# Designing a minibinder against a DUF4878 protein

The surface this binder covers combines helices rich in hydrophobic and aromatic side chains, a stretch of strand and the end of the chain. It belongs to a DUF4878 domain-containing protein from a Spirochaetota bacterium. All structures and binding outcomes here are computer predictions, not measurements.

Target sequence, possibly a single domain: MRILIYCAILLIGFTSCQPSKPLTPQEAFNALKDAYTHNNMQNVAALLSTNSKKRIATVIHNLQSMNKAQLSAFAQYYGISSDSIKTMNIPEYLLLQKKIAATRGDDVLLTALSQPIAQVTIAQSKATVQLYNGMSLIFVKEGPYWYFEYE

Starting binder: QRRVNLYDNFVDSAVDGLVPVLEPEMAETLKSAKGLSKKEREELRKKLEAEIIESAEDLRDKLRSA

A model of the two together, with the target as the first chain:
Amino acid sequence: MRILIYCAILLIGFTSCQPSKPLTPQEAFNALKDAYTHNNMQNVAALLSTNSKKRIATVIHNLQSMNKAQLSAFAQYYGISSDSIKTMNIPEYLLLQKKIAATRGDDVLLTALSQPIAQVTIAQSKATVQLYNGMSLIFVKEGPYWYFEYE
Amino acid sequence: QRRVNLYDNFVDSAVDGLVPVLEPEMAETLKSAKGLSKKEREELRKKLEAEIIESAEDLRDKLRSA
């Protein structure tokens, strides 16, 4: 009996520490807030809608179309390597976006995520999360889970 | 209610990052240009300024096509 208890405890200890997929827009908002505030961009990317991921991939492609002078200037100004842009993935783009927003002194996504939720309006597969400062964020349902619609 | 627009903020920020790097490079080019008349130097300055504006507008157009 005690050996079976130890094996059960060890099995629990080896389970993956992955965030639960959000079943509500409020859970998606709170998960996004936690991930974004701590720069966990792997988790931020996992909370994005399919449409958002497609659009970000297009923006990354367009960043990679910079000519040498543009790329050198952009990389120098933001303190990143030109090579990091050539191989950029979605989590790396999200970190770059946050770094750029901080450089300009206005991380609007962080500001929105720091607000209390004022109202959640759900129509079918779309949720609008209205915040007390007048901002809003859009979440979409894909299967049973809710994802952030990155605009 | 105001929706958060992350793409427009990123585009504007990316374009704004070009000018602070390109303007000093223009100034160095002008300093290094020897043997120019006063008129020729002013013409070079105007050309380089136009090239910076064109580069910034090109990047904005590239990023907004997403």

The binder has 66 residues and two helices, and it serves as the first lead. Each trial mutates the current lead and is compared with it.

## Trial 1: phenylalanine in place of Arg2, glutamine in place of Ser65

What happens when both ends of the binder change?

Prediction: The pair is expected to hurt. In the current lead, Arg2 makes backbone hydrogen bonds to target Gly134 and Ser136, and Ser65 bonds to target Asn62. The mutant has no reliable placement, so neither mutation can be singled out.

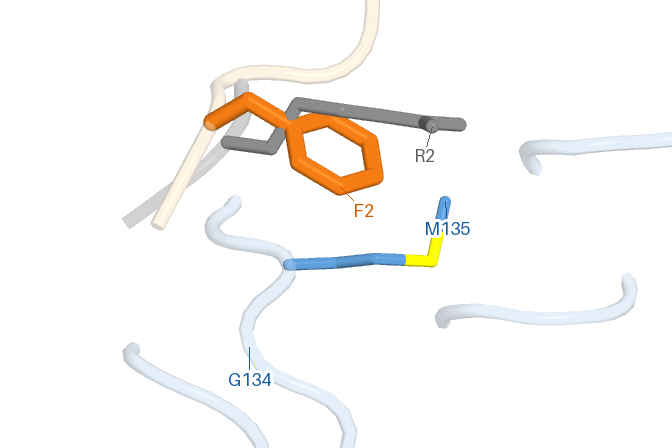
Phenylalanine in place of Arg2 near target Gly134 and Met135, with the old side chain gray, the new one orange and target residues blue. These views use one predicted model apiece and draw its polar contacts as dashes; the description keeps to bonds found in a majority of the models.

## Trial 2: histidine in place of Arg3, isoleucine in place of Pro20

How do these opening-loop and first-helix mutations fare?

Prediction: The design is about level with the current lead, which stays. His3 still touches target Ile138 and Glu151, giving up a salt bridge to Glu151 but also a like-charge approach to target Lys126; these may cancel. Ile20 rests on target Tyr77, as proline did.

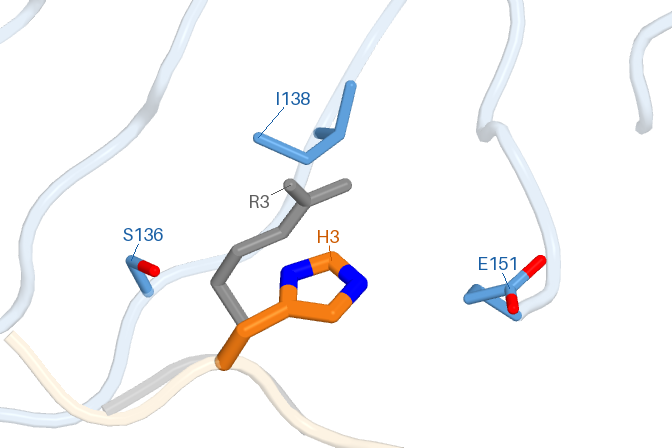
Histidine in place of Arg3, with target Ser136, Ile138 and Glu151.

## Trial 3: valine in place of Asp16, tyrosine in place of Ser65

What if two polar helix residues become more hydrophobic?

Prediction: The mutant comes out behind, with an uncertain binding mode. Valine cannot reproduce Asp16's salt bridge to target Arg104, and tyrosine is much bulkier than the serine that bonded to target Asn62. Either could be responsible.

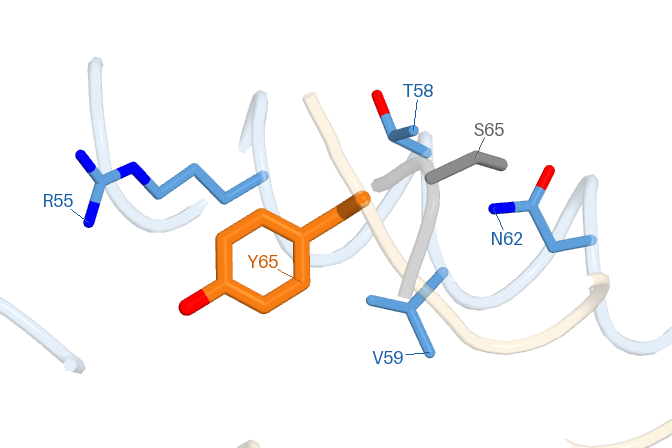
Tyrosine in place of Ser65, with target Arg55, Thr58, Val59 and Asn62.

## Trial 4: alanine in place of Gly17, asparagine in place of Ser32

What does a little more bulk on the first helix do?

Prediction: The effect is positive, and this becomes the current lead. Gly17 only grazed the target, whereas alanine packs against target Tyr77 and Tyr78. Its methyl group plausibly fills a gap and steadies the helix. Position 32 has no lasting contact either way, though its contribution is not isolated.

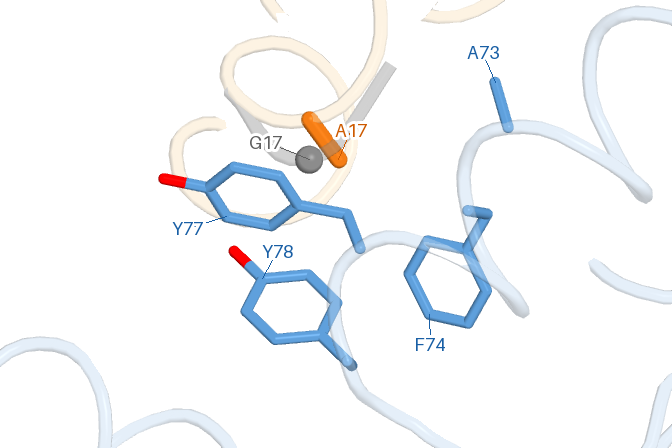
Alanine in place of Gly17, with target Ala73, Phe74, Tyr77 and Tyr78.

## Trial 5: serine in place of Gln1, tryptophan in place of Val4

How does the opening loop respond to resized side chains?

Prediction: The design is far inferior by the score and cannot be placed with confidence. Gln1 hydrogen-bonded to target Gln130 and Ser136, while Val4 nestled against target Val108, Met135 and Leu137. Serine may be too short, or tryptophan too large.

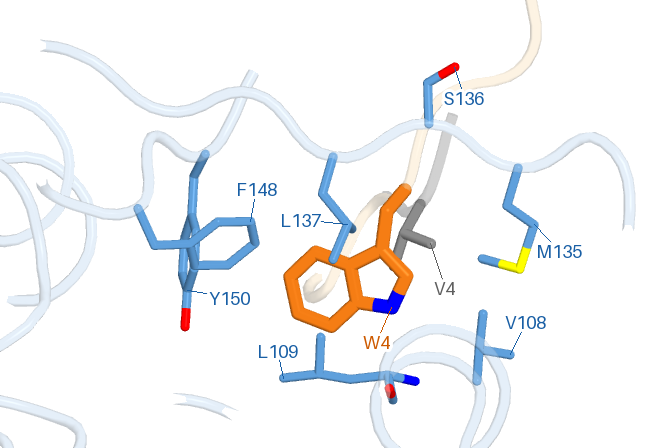
Tryptophan in place of Val4, with target residues including Val108, Met135 and Leu137.

## Trial 6: serine in place of Val4, valine in place of Ala14

What if one nonpolar residue shrinks and another grows?

Prediction: A much weaker binder is expected. Serine offers little to the hydrophobic patch Val4 covered, and valine adds branching where Ala14 met target Phe74. No dependable structure emerges to separate these explanations.

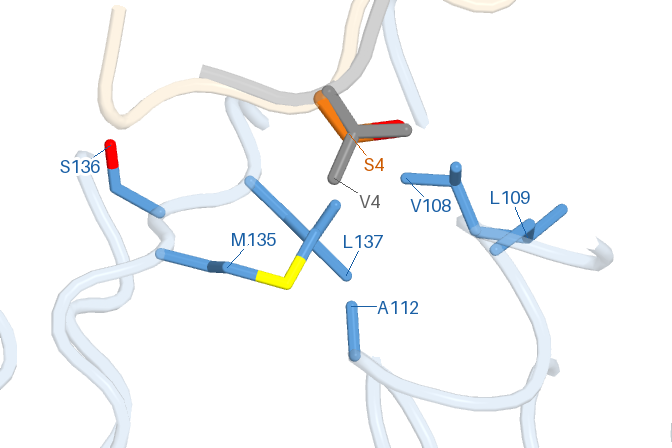
Serine in place of Val4, with target residues including Val108, Met135 and Leu137.

## Trial 7: glutamate in place of Phe10, lysine in place of Ala66

How are charges received in the first helix and at the tail?

Prediction: The effect is strongly negative, and the binder's position is unresolved. Phe10 sat among target Val59, Leu63, Tyr93, Leu96, Gln97 and Ile100, a largely nonpolar pocket where a charge should be costly. Ala66 only brushed target Thr58, making glutamate the likelier cause.

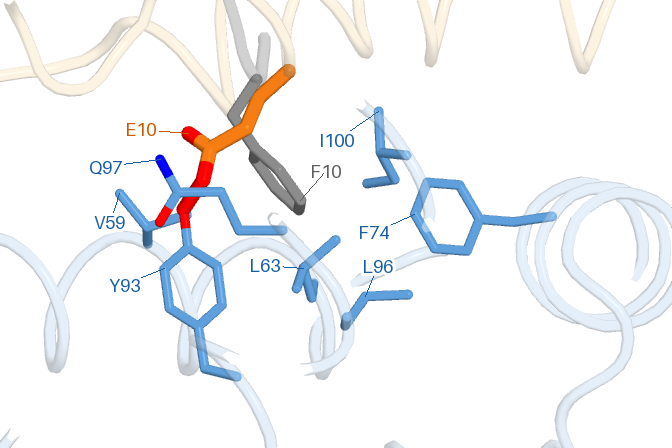
Glutamate in place of Phe10, with target residues including Val59, Leu63, Tyr93 and Ile100.

## Trial 8: histidine in place of Ser13, arginine in place of Glu25

What do larger polar residues do along the first helix?

Prediction: The mutant comes out ahead and becomes the current lead. His13 keeps serine's backbone bond to target Tyr78 and its packing on target Arg104, loses the hydrogen bond to that arginine, and reaches target Ile100. Arg25 hydrogen-bonds to target Ser72 and Gln76, where glutamate made only a glancing contact. Both may benefit from longer reach.

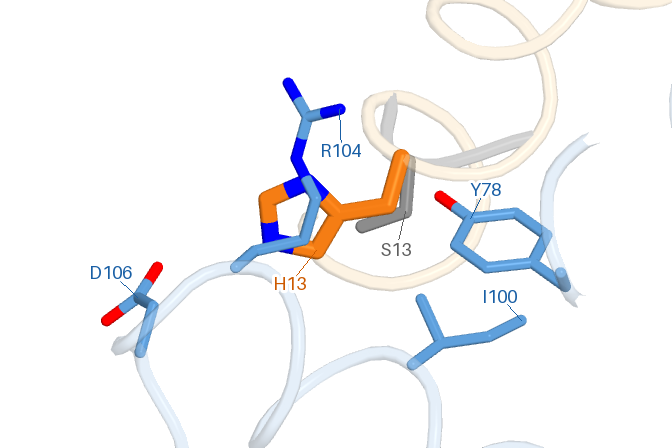
Histidine in place of Ser13, with target Tyr78, Ile100, Arg104 and Asp106.

## Trial 9: threonine in place of Asn5, lysine in place of Tyr7

How does the junction of loop and first helix respond?

Prediction: The pair is expected to hurt badly. Tyr7 packed against target Arg55, Ile56, Val59, Tyr150 and Glu151, with a backbone bond to the last. Here Lys7 holds no steady contact, a loss that Thr5's new packing on target Glu151 apparently cannot offset.

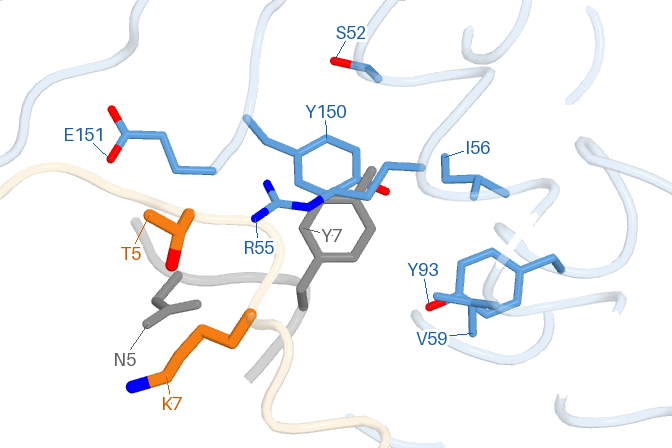
Lysine in place of Tyr7 and threonine in place of Asn5, with target residues including Arg55, Val59, Tyr150 and Glu151.

## Trial 10: valine in place of Ala14, isoleucine in place of Leu18

What does branching near the backbone do in mid-helix?

Prediction: The design falls far behind. Val14 loses alanine's contact with target Phe74, although Ile18 adds target Ala73 and Phe74 to leucine's contact with Gln70. Contacts also shift at binder Leu6 and Tyr7, suggesting that the helix sits differently.

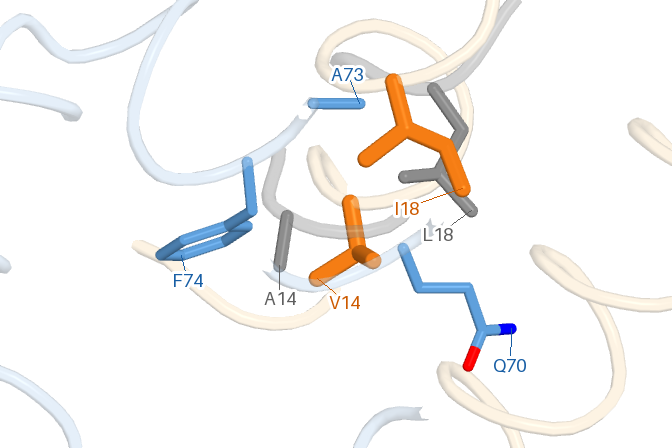
Isoleucine in place of Leu18 and valine in place of Ala14, with target Gln70, Ala73 and Phe74.

## Trial 11: lysine in place of Val4, lysine in place of Tyr7

What follows from two new positive charges near the binder's start?

Prediction: The effect is strongly negative. Lys4 leaves target Val108 and Leu137, and binder Arg2 loses its backbone bonds to the target strand. Lys7 keeps only target Val59 and the backbone bond to Glu151. A charge at position 4 may pull the loop away.

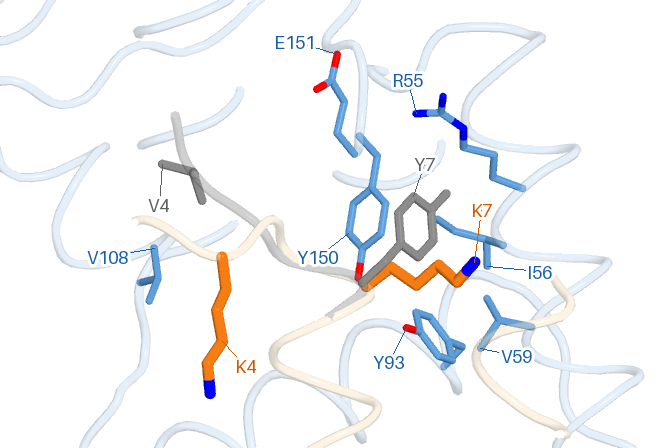
Lysine in place of both Tyr7 and Val4, with target residues including Val59, Val108 and Glu151.

## Trial 12: proline in place of Leu6, lysine in place of Tyr7

What if the first two helical residues change together?

Prediction: The design is superior by the score and becomes the current lead. Pro6 keeps leucine's packing on target Leu109, Tyr150 and Glu151, but loses Phe148 and a backbone bond. Lys7 now retains tyrosine's contacts except target Ile56, and binder Arg3 gains a bond to the backbone of target Glu149. Proline suits a helix start and may hold lysine in position, which would explain the contrast with trials 9 and 11.

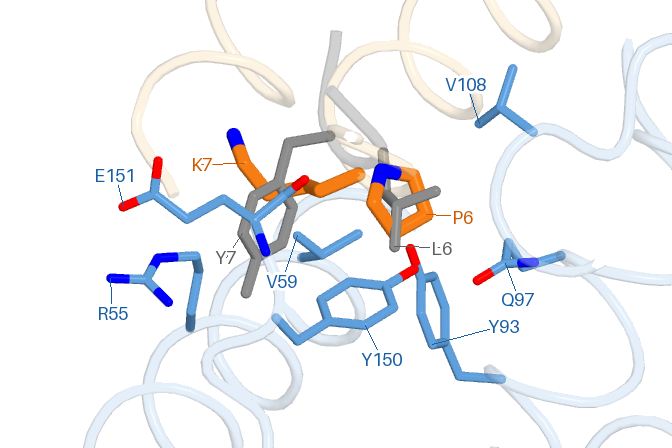
Lysine in place of Tyr7 and proline in place of Leu6, with target residues including Arg55, Val59, Tyr150 and Glu151.

## Trial 13: threonine in place of Val4, asparagine in place of His13

How do compact polar residues fare at these sites?

Prediction: A far weaker binder is expected, with no trustworthy placement. Threonine resembles valine in shape but brings a hydroxyl to target Val108, Leu109, Met135 and Leu137. Asparagine lacks the ring that lay against target Ile100, Ala101 and Arg104. Both could contribute.

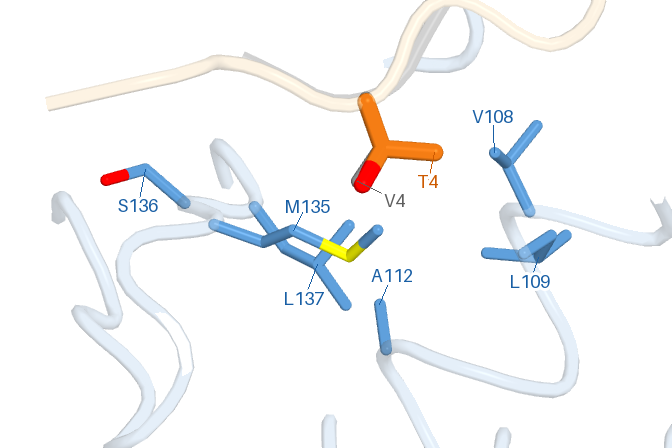
Threonine in place of Val4, with target residues including Val108, Leu109, Met135 and Leu137.

## Trial 14: threonine in place of Asn5, alanine in place of Met26

What do this loop mutation and this helix mutation do together?

Prediction: The pair is expected to help and is carried into the current lead. Thr5 packs on target Glu151, which asparagine scarcely reached, and may also cap the helix. Position 26 stays off the interface, so any effect there is probably indirect. The result hints that threonine was not the main problem in trial 9.

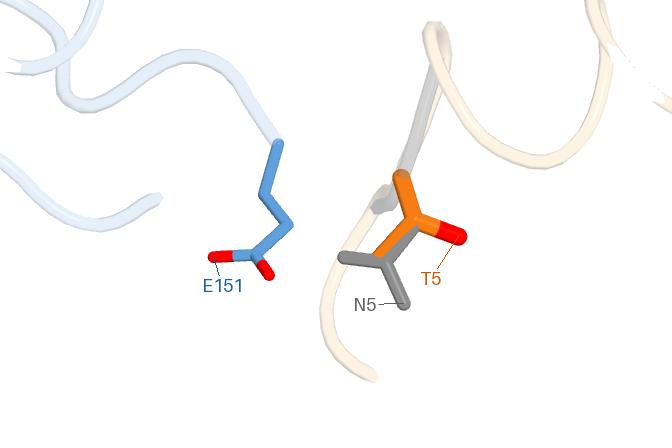
Threonine in place of Asn5, with target Glu151.

## Trial 15: valine in place of Ala14, glycine in place of Ala56

What happens when each helix gives up an alanine?

Prediction: The mutant is far inferior by the score. Val14 touches target Tyr78 as well as Phe74, but binder Phe10 loses its contact with Phe74, and His13 its bond to Tyr78. Valine may crowd its neighbors, while glycine, away from the target, may loosen the second helix.

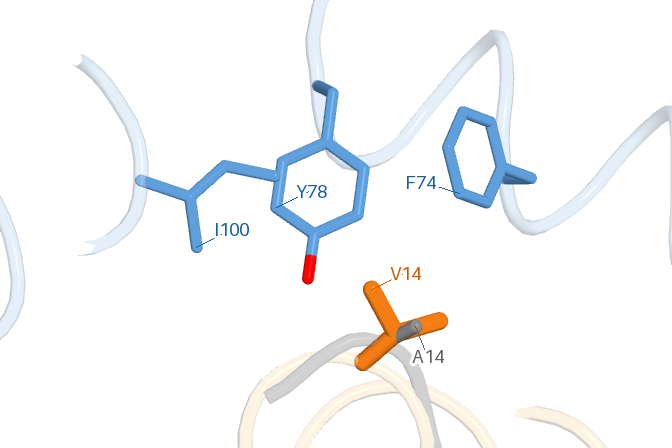
Valine in place of Ala14, with target Phe74, Tyr78 and Ile100.

## Trial 16: isoleucine in place of Leu18, tyrosine in place of Arg64

How does one hydrophobic substitution in each helix fare?

Prediction: The design comes out behind. Position 18 moves from target Gln70 to Ala73 and Phe74, while binder Phe10 and Ala17 lose touch with Phe74. Isoleucine may therefore displace useful packing. Neither residue at position 64 makes a lasting contact.

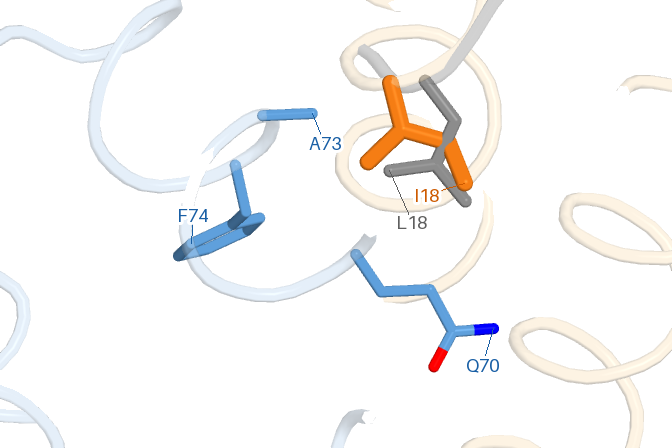
Isoleucine in place of Leu18, with target Gln70, Ala73 and Phe74.

## Trial 17: lysine in place of Val4, isoleucine in place of Leu18

What results from combining these loop and helix mutations?

Prediction: The effect is strongly negative. Lys4 abandons valine's hydrophobic patch and backbone bond to target Ser136, and binder Arg2 again loses its strand pairing. Ile18 shifts as in trial 16. The echo of trial 11 points toward the lysine.

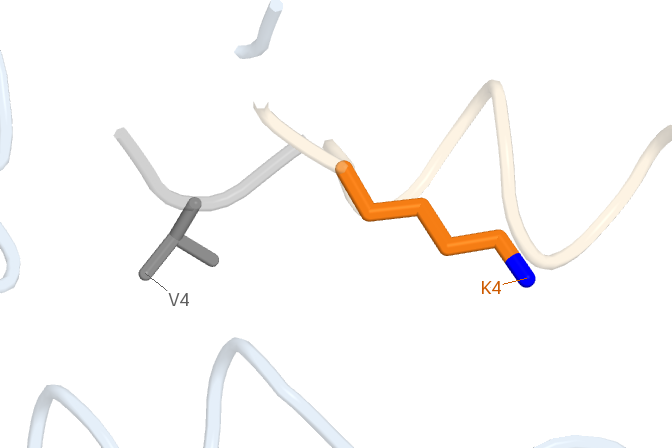
Lysine in place of Val4, with the old binder laid onto the new pose and no target residue close enough to draw.

## The final design

The best design comes from trial 14 and carries the mutations of trials 4, 8, 12 and 14. It is predicted to be far superior to the starting binder, with a confidently modelled interface.

Final sequence: QRRVTPKDNFVDHAVDALVPVLEPRAAETLKNAKGLSKKEREELRKKLEAEIIESAEDLRDKLRSA

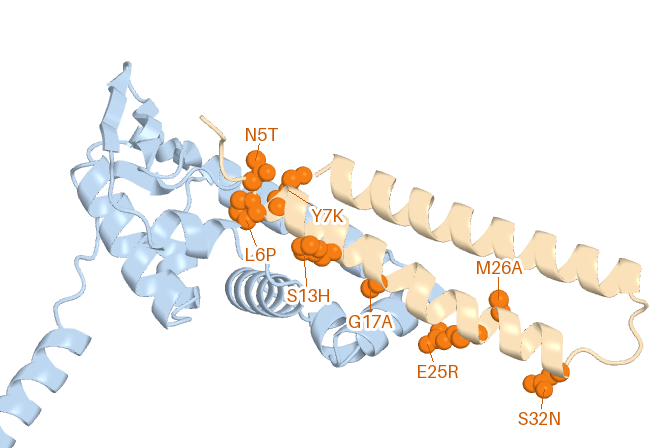
The final complex, with the target pale blue, the binder pale orange and side chains that differ from the start as orange spheres.

## What this target wants from a binder

Since mutations came in pairs, these preferences are inferences. The predictions favor an opening loop whose Arg2 and Val4 pair through their backbones with the target strand at Gly134 and Ser136. Binder position 4 suits a compact hydrophobic side chain: every design with a bulky, polar or charged replacement falls far behind. Thr5, Pro6 and Lys7 fit near the target's chain end, with lysine favored only alongside proline.

Along the binder's first helix, the predictions favor aromatic Phe10 in the nonpolar pocket and small alanines at 14 and 17 against the target's aromatic rings. His13 and Asp16 meet target Arg104, and the long Arg25 reaches target Ser72 and Gln76. On the second helix, binder Leu59 and Leu63 supply packing, while Ser55, Asp58, Lys62 and Ser65 supply hydrogen bonds.

The predictions argue against a negative charge at binder position 10, valine at 14, isoleucine at 18 and larger residues at 65.